# Substitutions in a minibinder against an Hpt domain protein

The target is an Hpt domain protein from Methanomethylovorans.

Target sequence: MEKTQIEEAALILERPPEPLIFDKKGLLERTMNDEKLAKDLIAIFLIEMSECLKELSMYMERRDFNNISYYAHKIKGASANIGGMALSSSAAKMEKAAIECEYNKIATIMPDIEKQFYVLTNHIKEV

Starting binder sequence: SEEERLRLRVGPFTLDAYRDPDGDEVIDITADDDDDDDDDVIEFTIATDDGVVIIIFPANDAARDALKAFLRELVERLLRRRRQ

Predicted complex (target, then binder):
Amino acid sequence: MEKTQIEEAALILERPPEPLIFDKKGLLERTMNDEKLAKDLIAIFLIEMSECLKELSMYMERRDFNNISYYAHKIKGASANIGGMALSSSAAKMEKAAIECEYNKIATIMPDIEKQFYVLTNHIKEV
Amino acid sequence: SEEERLRLRVGPFTLDAYRDPDGDEVIDITADDDDDDDDDVIEFTIATDDGVVIIIFPANDAARDALKAFLRELVERLLRRRRQ
Repeated sequence: MEKTQIEEAALILERPPEPLIFDKKGLLERTMNDEKLAKDLIAIFLIEMSECLKELSMYMERRDFNNISYYAHKIKGASANIGGMALSSSAAKMEKAAIECEYNKIATIMPDIEKQFYVLTNHIKEV
Repeated sequence: SEEERLRLRVGPFTLDAYRDPDGDEVIDITADDDDDDDDDVIEFTIATDDGVVIIIFPANDAARDALKAFLRELVERLLRRRRQ
């Protein structure tokens, strides 16, 4: 128990800020302040992510790491595009865990992804 | 194979479509008379039932209206396909 554990403790003390649940400003900037375009992008996102989460869950049961990585990648990119930065961050962790074939990490991350998608949809609807 | 790259001209724009190393379809849009090497771009990532599409286009006023129209048409097509 030496330098590495001290370095890990220091990182915990300097914890970075949490990613935003919904970065509306970023979405509006990317859509050039076109509210209709932003709404339509959100509509596509909600439909496609619902399917992506079902597929992700199915491939986790099969331990199909390639497809887990694929759908995590899809969630990561689409979430960032609409400003779902917290969901995007969790999806990036799952993509990495799937590439490394670390099933226990994947299983730990999946509830976070499901929760953050649910929370994101509530933020979008109440704005 | 030839599925790697497609290049089209649409008015003053060149659309360069290809698949990136992550397997995403990329549509890179550039303007012919863009002599500003600022290289600021806007990147859209859209999940579809066939995969991920990344659209990259210049972040300048000259291209803005045409690119909004292109994006609106694409998004409307994707929504129409999914409503059923």

All structures and outcomes here are computed predictions, not measurements, and real binding may differ.

## E to A at position 43

Changing E to A at binder position 43 is predicted to be strongly deleterious. E43 sits on the binder's fourth strand and only grazes target R30 and N81, yet without it the binder cannot be placed reliably on the target. Such light contacts do not explain the loss. The starting sequence remains the working design.

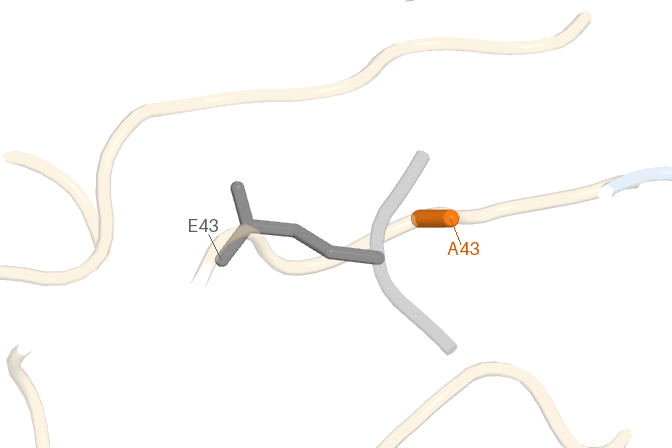
E to A at position 43, with the old side chain gray and the new one orange; target residues, blue in close-ups, are too distant to appear here. In every panel, a dashed line is a polar contact in that particular model; only those that persist from model to model count as bonds in the text.

## T to F at position 48, K to Q at position 68, L to E at position 71

These three substitutions together are computed to be highly unfavorable and are dropped. In the working design, loop residue T48 makes a backbone hydrogen bond with target K74. On the binder's helix, K68 lies against target M32 and D34, and L71 against target L37. The variant has no dependable placement. A carboxylate beside a nonpolar leucine could be costly, but no single substitution can be blamed.

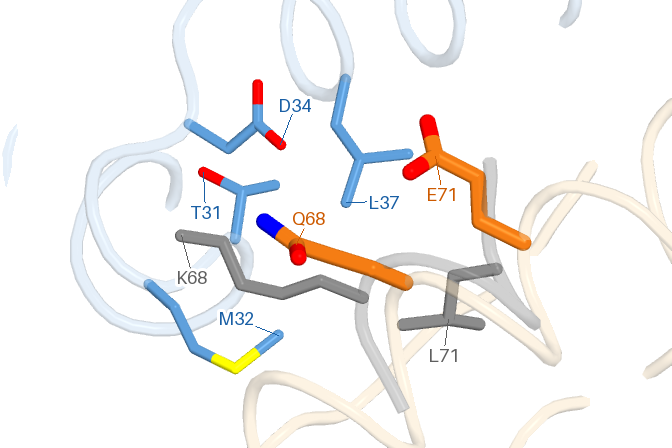
L to E at position 71 and K to Q at position 68, overlaid on the earlier pose with target T31, M32, D34 and L37.

## L to Y at position 78

A strongly deleterious effect is predicted for L to Y at position 78. This helix leucine rests against target I44, a match of two aliphatic side chains. With tyrosine the binding mode becomes uncertain, perhaps because the larger ring and its hydroxyl do not fit there. Leucine stays.

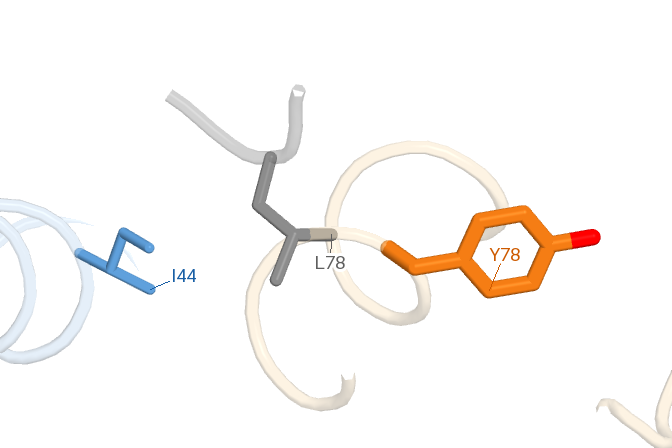
L to Y at position 78, overlaid on the earlier pose beside target I44.

## K to M at position 68

On its own, K to M at position 68 is computed to be unfavorable and is not kept. The helix lysine touches target M32 and D34, whereas the methionine variant finds no clear position on the target. Methionine preserves a long, flexible chain but lacks the charged amino group, which suggests that this group is useful near the acidic target D34.

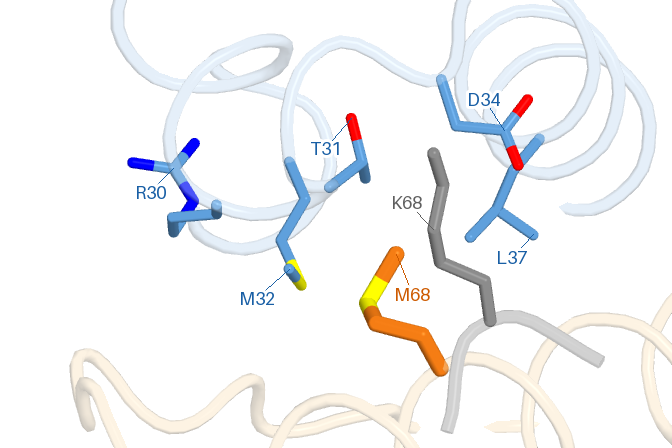
K to M at position 68, with target R30, T31, M32, D34 and L37.

## A to R at position 47

The variant with A to R at position 47 is predicted to be severely deleterious, so the working design is unchanged. Binder A47, on the fourth strand, contacts target K74. Arginine would bring bulk and a positive charge next to that lysine, and either could explain why no reliable complex emerges.

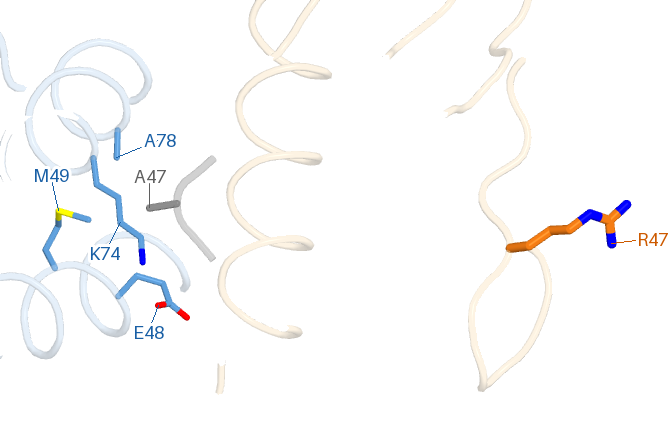
A to R at position 47, overlaid on the earlier pose with target E48, M49, K74 and A78.

## F to L at position 44, D to K at position 49, V to L at position 52

This combination is predicted to be strongly beneficial, and all three substitutions enter the working design. On the binder's fourth strand, F44 reaches target R30, T31, L37 and L41, while L44 meets only R30. Loop position 49 keeps its backbone hydrogen bond to target E48, and position 52, on the fifth strand, stays against target K74. Binder T45 gains packing with target N81.

Reversing the charge at position 49 may relieve repulsion from target E48, and the smaller residue at 44 may let the strand settle better. The contributions cannot be separated, but the variant shows that a design can improve while one side chain loses contacts.

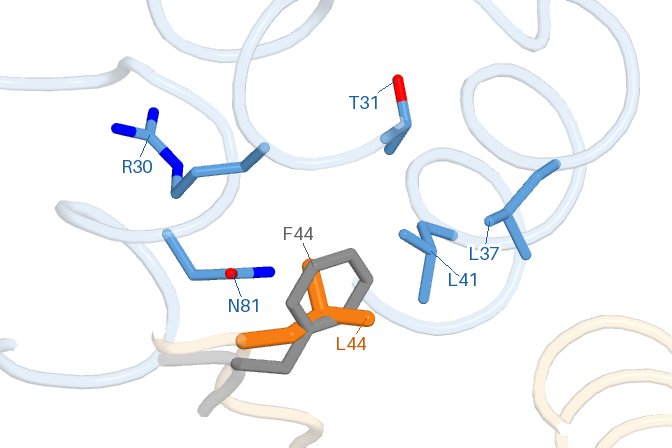
F to L at position 44, with target R30, T31, L37, L41 and N81.

## E to M at position 43

In the new working design, E to M at position 43 is computed to be highly unfavorable. The glutamate still only brushes target R30 and N81, and methionine, like alanine before it, leaves the complex poorly defined. The contacts again offer no explanation. E43 is retained.

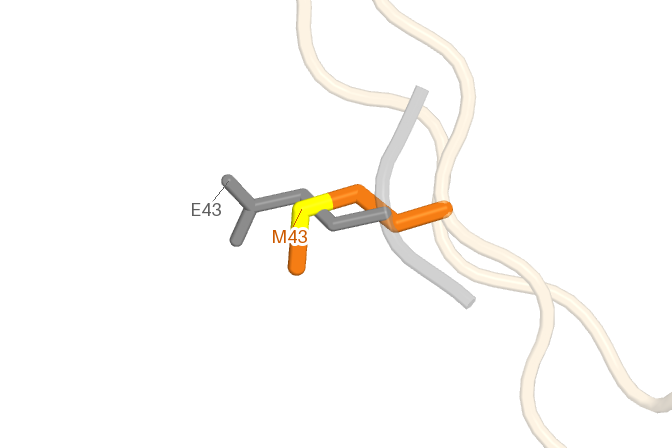
E to M at position 43, with no target residue near enough to show.

## F to I at position 57

The prediction for F to I at position 57 is beneficial, and the substitution is carried forward. Both side chains contact target M32 from the fifth strand, and with isoleucine in place, binder I42 also reaches M32. A compact, branched side chain may let the two strands close around the methionine more snugly than a rigid ring does.

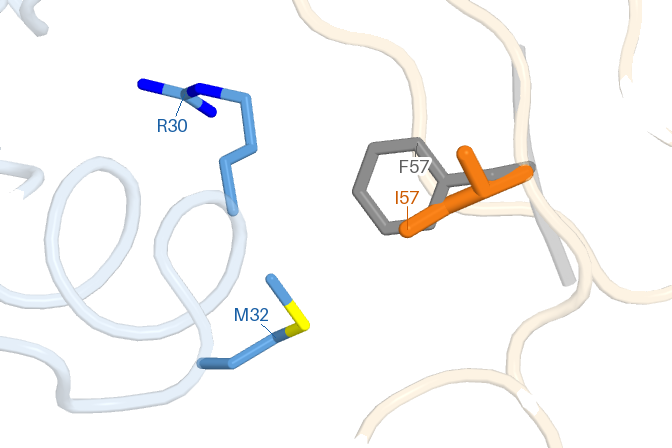
F to I at position 57, with target R30 and M32.

## R to A at position 82

Substituting R to A at position 82 is computed to be favorable, and alanine joins the working design. Near the end of the binder's helix, R82 lies against target I47 and E48 and forms a salt bridge with the latter. Alanine touches both but cannot form the bridge.

Binder K49 now pairs with target E48 instead. In addition, binder G51 gains a backbone hydrogen bond to target Y70, and binder E76 meets target K36. Arginine may be dispensable because another positive residue can serve the same glutamate.

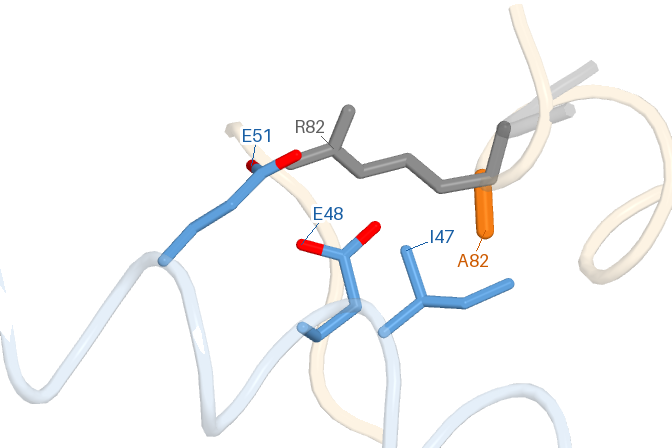
R to A at position 82, with target I47, E48 and E51.

## K to L at position 68

K to L at position 68 is predicted to be strongly deleterious and is discarded. In the current working design, K68 both rests on target M32 and hydrogen bonds to its backbone. Leucine touches target M32 and D34, but its side chain cannot donate that bond.

Although binder R64 picks up a bond to the same backbone, packing is lost between binder D24, A47 and E76 and target H73, E48 and K36, respectively. Taken with the methionine variant, this suggests that nonpolar contact alone is insufficient at position 68.

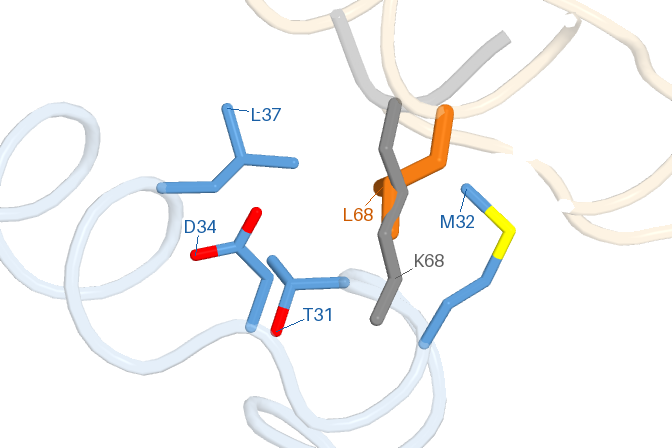
K to L at position 68, with target T31, M32, D34 and L37.

## D to P at position 36, E to A at position 43, I to Y at position 57

The computed effect of this trio is highly unfavorable, and none of it is kept. Binder D36 lies in a loop with no lasting target contact, E43 skims target R30 and N81, and I57 sits against target M32. The variant cannot be positioned with confidence. Alanine at 43 is already suspect from the starting design, but the proline or tyrosine could also contribute.

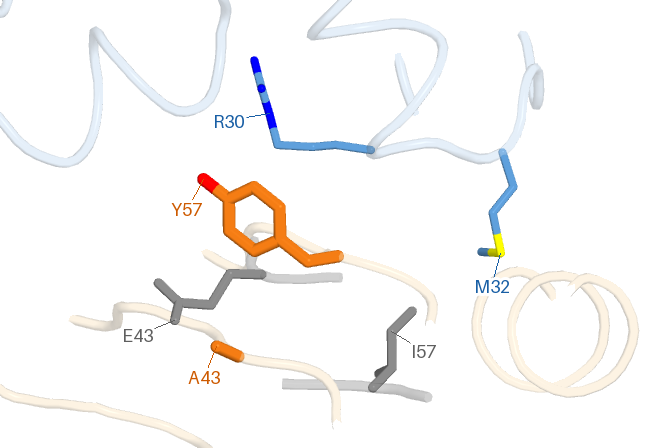
E to A at position 43 and I to Y at position 57, overlaid on the earlier pose with target R30 and M32.

## A to P at position 47

A to P at position 47 is predicted to be neutral. Binder A47 now contacts target E48, and proline extends this to target I44, M49 and A78. Its compact ring appears to fit, unlike the long, charged arginine in the starting design. The extra packing may be offset by the constraint proline places on a strand backbone. The working design keeps alanine.

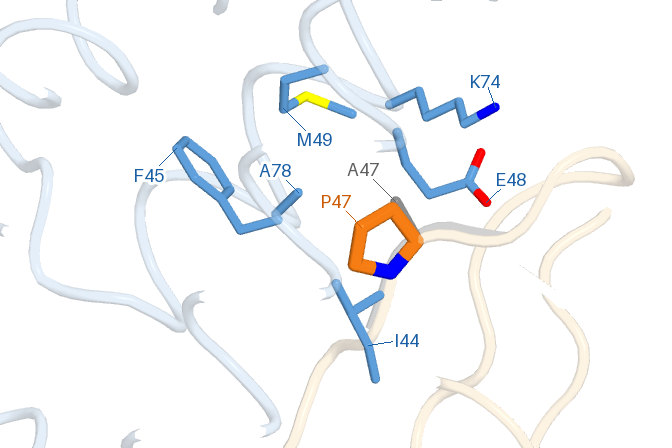
A to P at position 47, with target I44, F45, E48, M49, K74 and A78.

## D to P at position 40, E to A at position 43, A to P at position 47

Together these substitutions are computed to be neutral and are not adopted. Binder loop position 40 has no stable target contact before or after, and binder A43 grazes target R30 and N81 as the glutamate does. P47 again adds target I44, M49 and A78 to the E48 contact, while binder I42 loses target M32.

Alanine at 43 is thus tolerated here, despite its large cost in the starting design. Its effect seems to depend on the surrounding sequence.

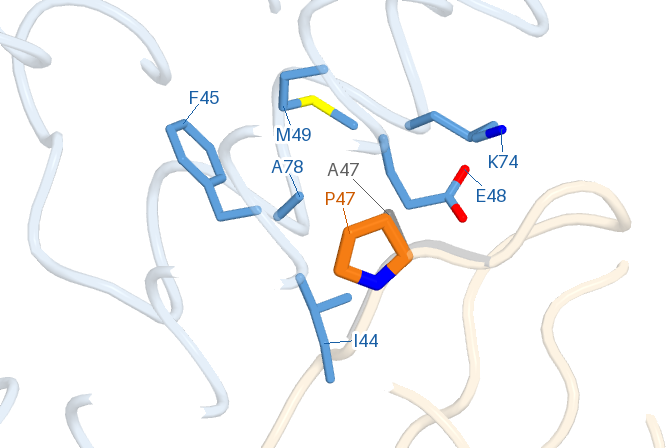
A to P at position 47 within this variant, near target I44, E48, M49 and A78.

## I to Y at position 57

Taken alone, I to Y at position 57 is predicted to be severely deleterious. Isoleucine nestles against target M32, whereas tyrosine yields no trustworthy arrangement of the two chains. Since isoleucine also outperforms phenylalanine, the site probably prefers a smaller aliphatic group, and a buried hydroxyl may add a further penalty. I57 stays.

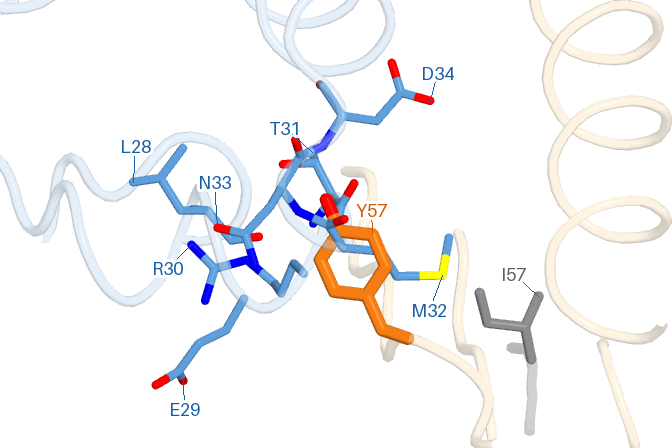
I to Y at position 57, overlaid on the earlier pose beside target L28 through D34.

## A to P at position 47, A to R at position 62, L to V at position 67

A neutral outcome is predicted for this set, leaving the working design as it is. Binder P47 once more meets target I44, E48, M49 and A78, where alanine meets only E48. Loop position 62 makes no persistent contact with either side chain. On the helix, V67 lightly touches target M32, while L67 has no regular target partner. The added contacts bring no net gain.

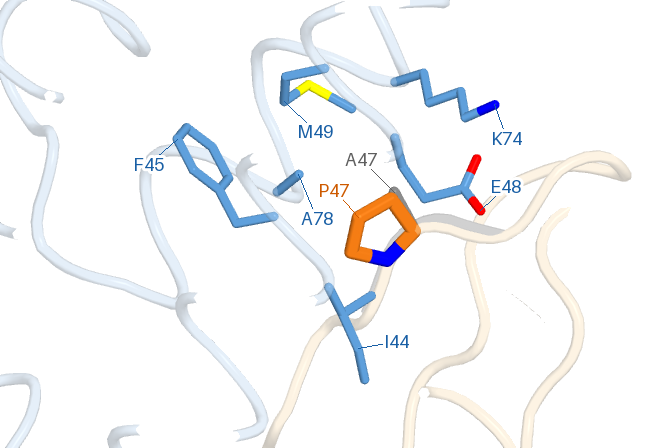
A to P at position 47 in this combination, with target I44, E48, M49, K74 and A78.

## D to P at position 40

By itself, D to P at position 40 is computed to be highly unfavorable and is rejected. Neither residue in this binder loop holds a steady target contact. Elsewhere, binder D22 and D24 lose their packing against target H73, and binder A47 loses target E48, although binder K49 gains a backbone hydrogen bond to that glutamate.

Proline may reshape the loop and shift how the binder sits. The same substitution belongs to a neutral variant alongside binder A43 and P47, so any such strain must depend on context.

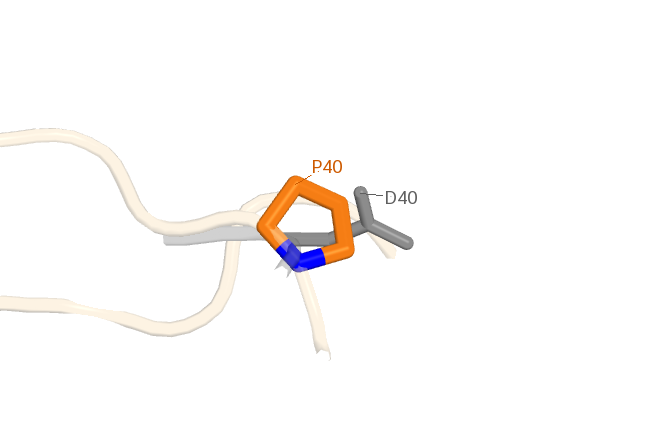
D to P at position 40, with no target residue close enough to draw.

## D to M at position 22, D to R at position 24, L to I at position 79

This variant is predicted to be strongly deleterious and is set aside. Binder D22, in a loop, and D24, on the third strand, both lie against target H73, with D24 also hydrogen bonding to it. On the helix, L79 covers target D40, A43 and I44. After the substitutions, the binder's placement is unresolved. Losing the carboxylates near the histidine could be responsible, as could a beta-branched residue in the helix, but neither is tested alone.

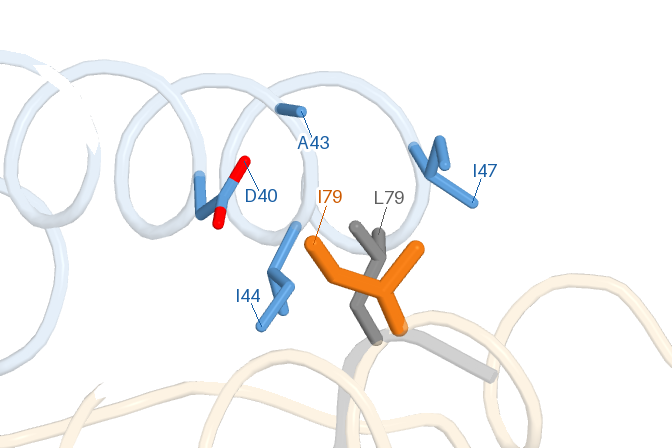
L to I at position 79, with target D40, A43, I44 and I47.

## The final design

The best design overall carries F to L at position 44, D to K at position 49, V to L at position 52, F to I at position 57 and R to A at position 82. It is computed to be far more favorable than the start, with a confidently predicted interface.

Final binder sequence: SEEERLRLRVGPFTLDAYRDPDGDEVIDITADDDDDDDDDVIELTIATKDGLVIIIIPANDAARDALKAFLRELVERLLRRARQ

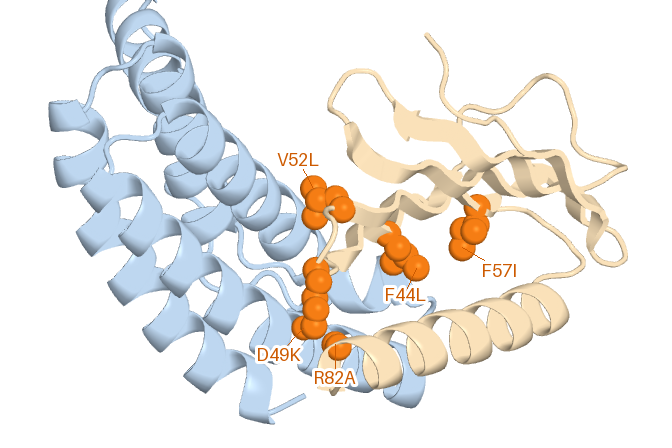
The whole final complex, with the target pale blue, the binder pale orange and the side chains that differ from the start as orange spheres.

## What this target wants from a binder

The predictions favor a largely aliphatic binding face. Binder I46, V75 and L79 cover the target patch formed by L37, L41 and I44, while binder I42, L44 and I57 gather around target R30 and M32. Isoleucine is preferred to either aromatic residue tried at 57, and alanine suffices at 82. Leucines at 44 and 52 and lysine at 49 are supported only as a group.

Polar contacts complete the modelled interface. Binder K68 donates a hydrogen bond to the backbone of target M32, and binder D24 bonds to target H73. Binder K49, R72 and E76 form salt bridges with target E48, D34 and K36, respectively. Backbone hydrogen bonds link binder T45 to target N81, binder T48 to target K74, and binder D50 and G51 to target Y70.

In the binder, the predictions disfavor nonpolar replacements for K68, tyrosine at 57 or 78, and arginine at 47, where alanine or proline fits. They also favor keeping binder D40 and E43: both make little or no target contact, yet each single substitution tried there is strongly deleterious.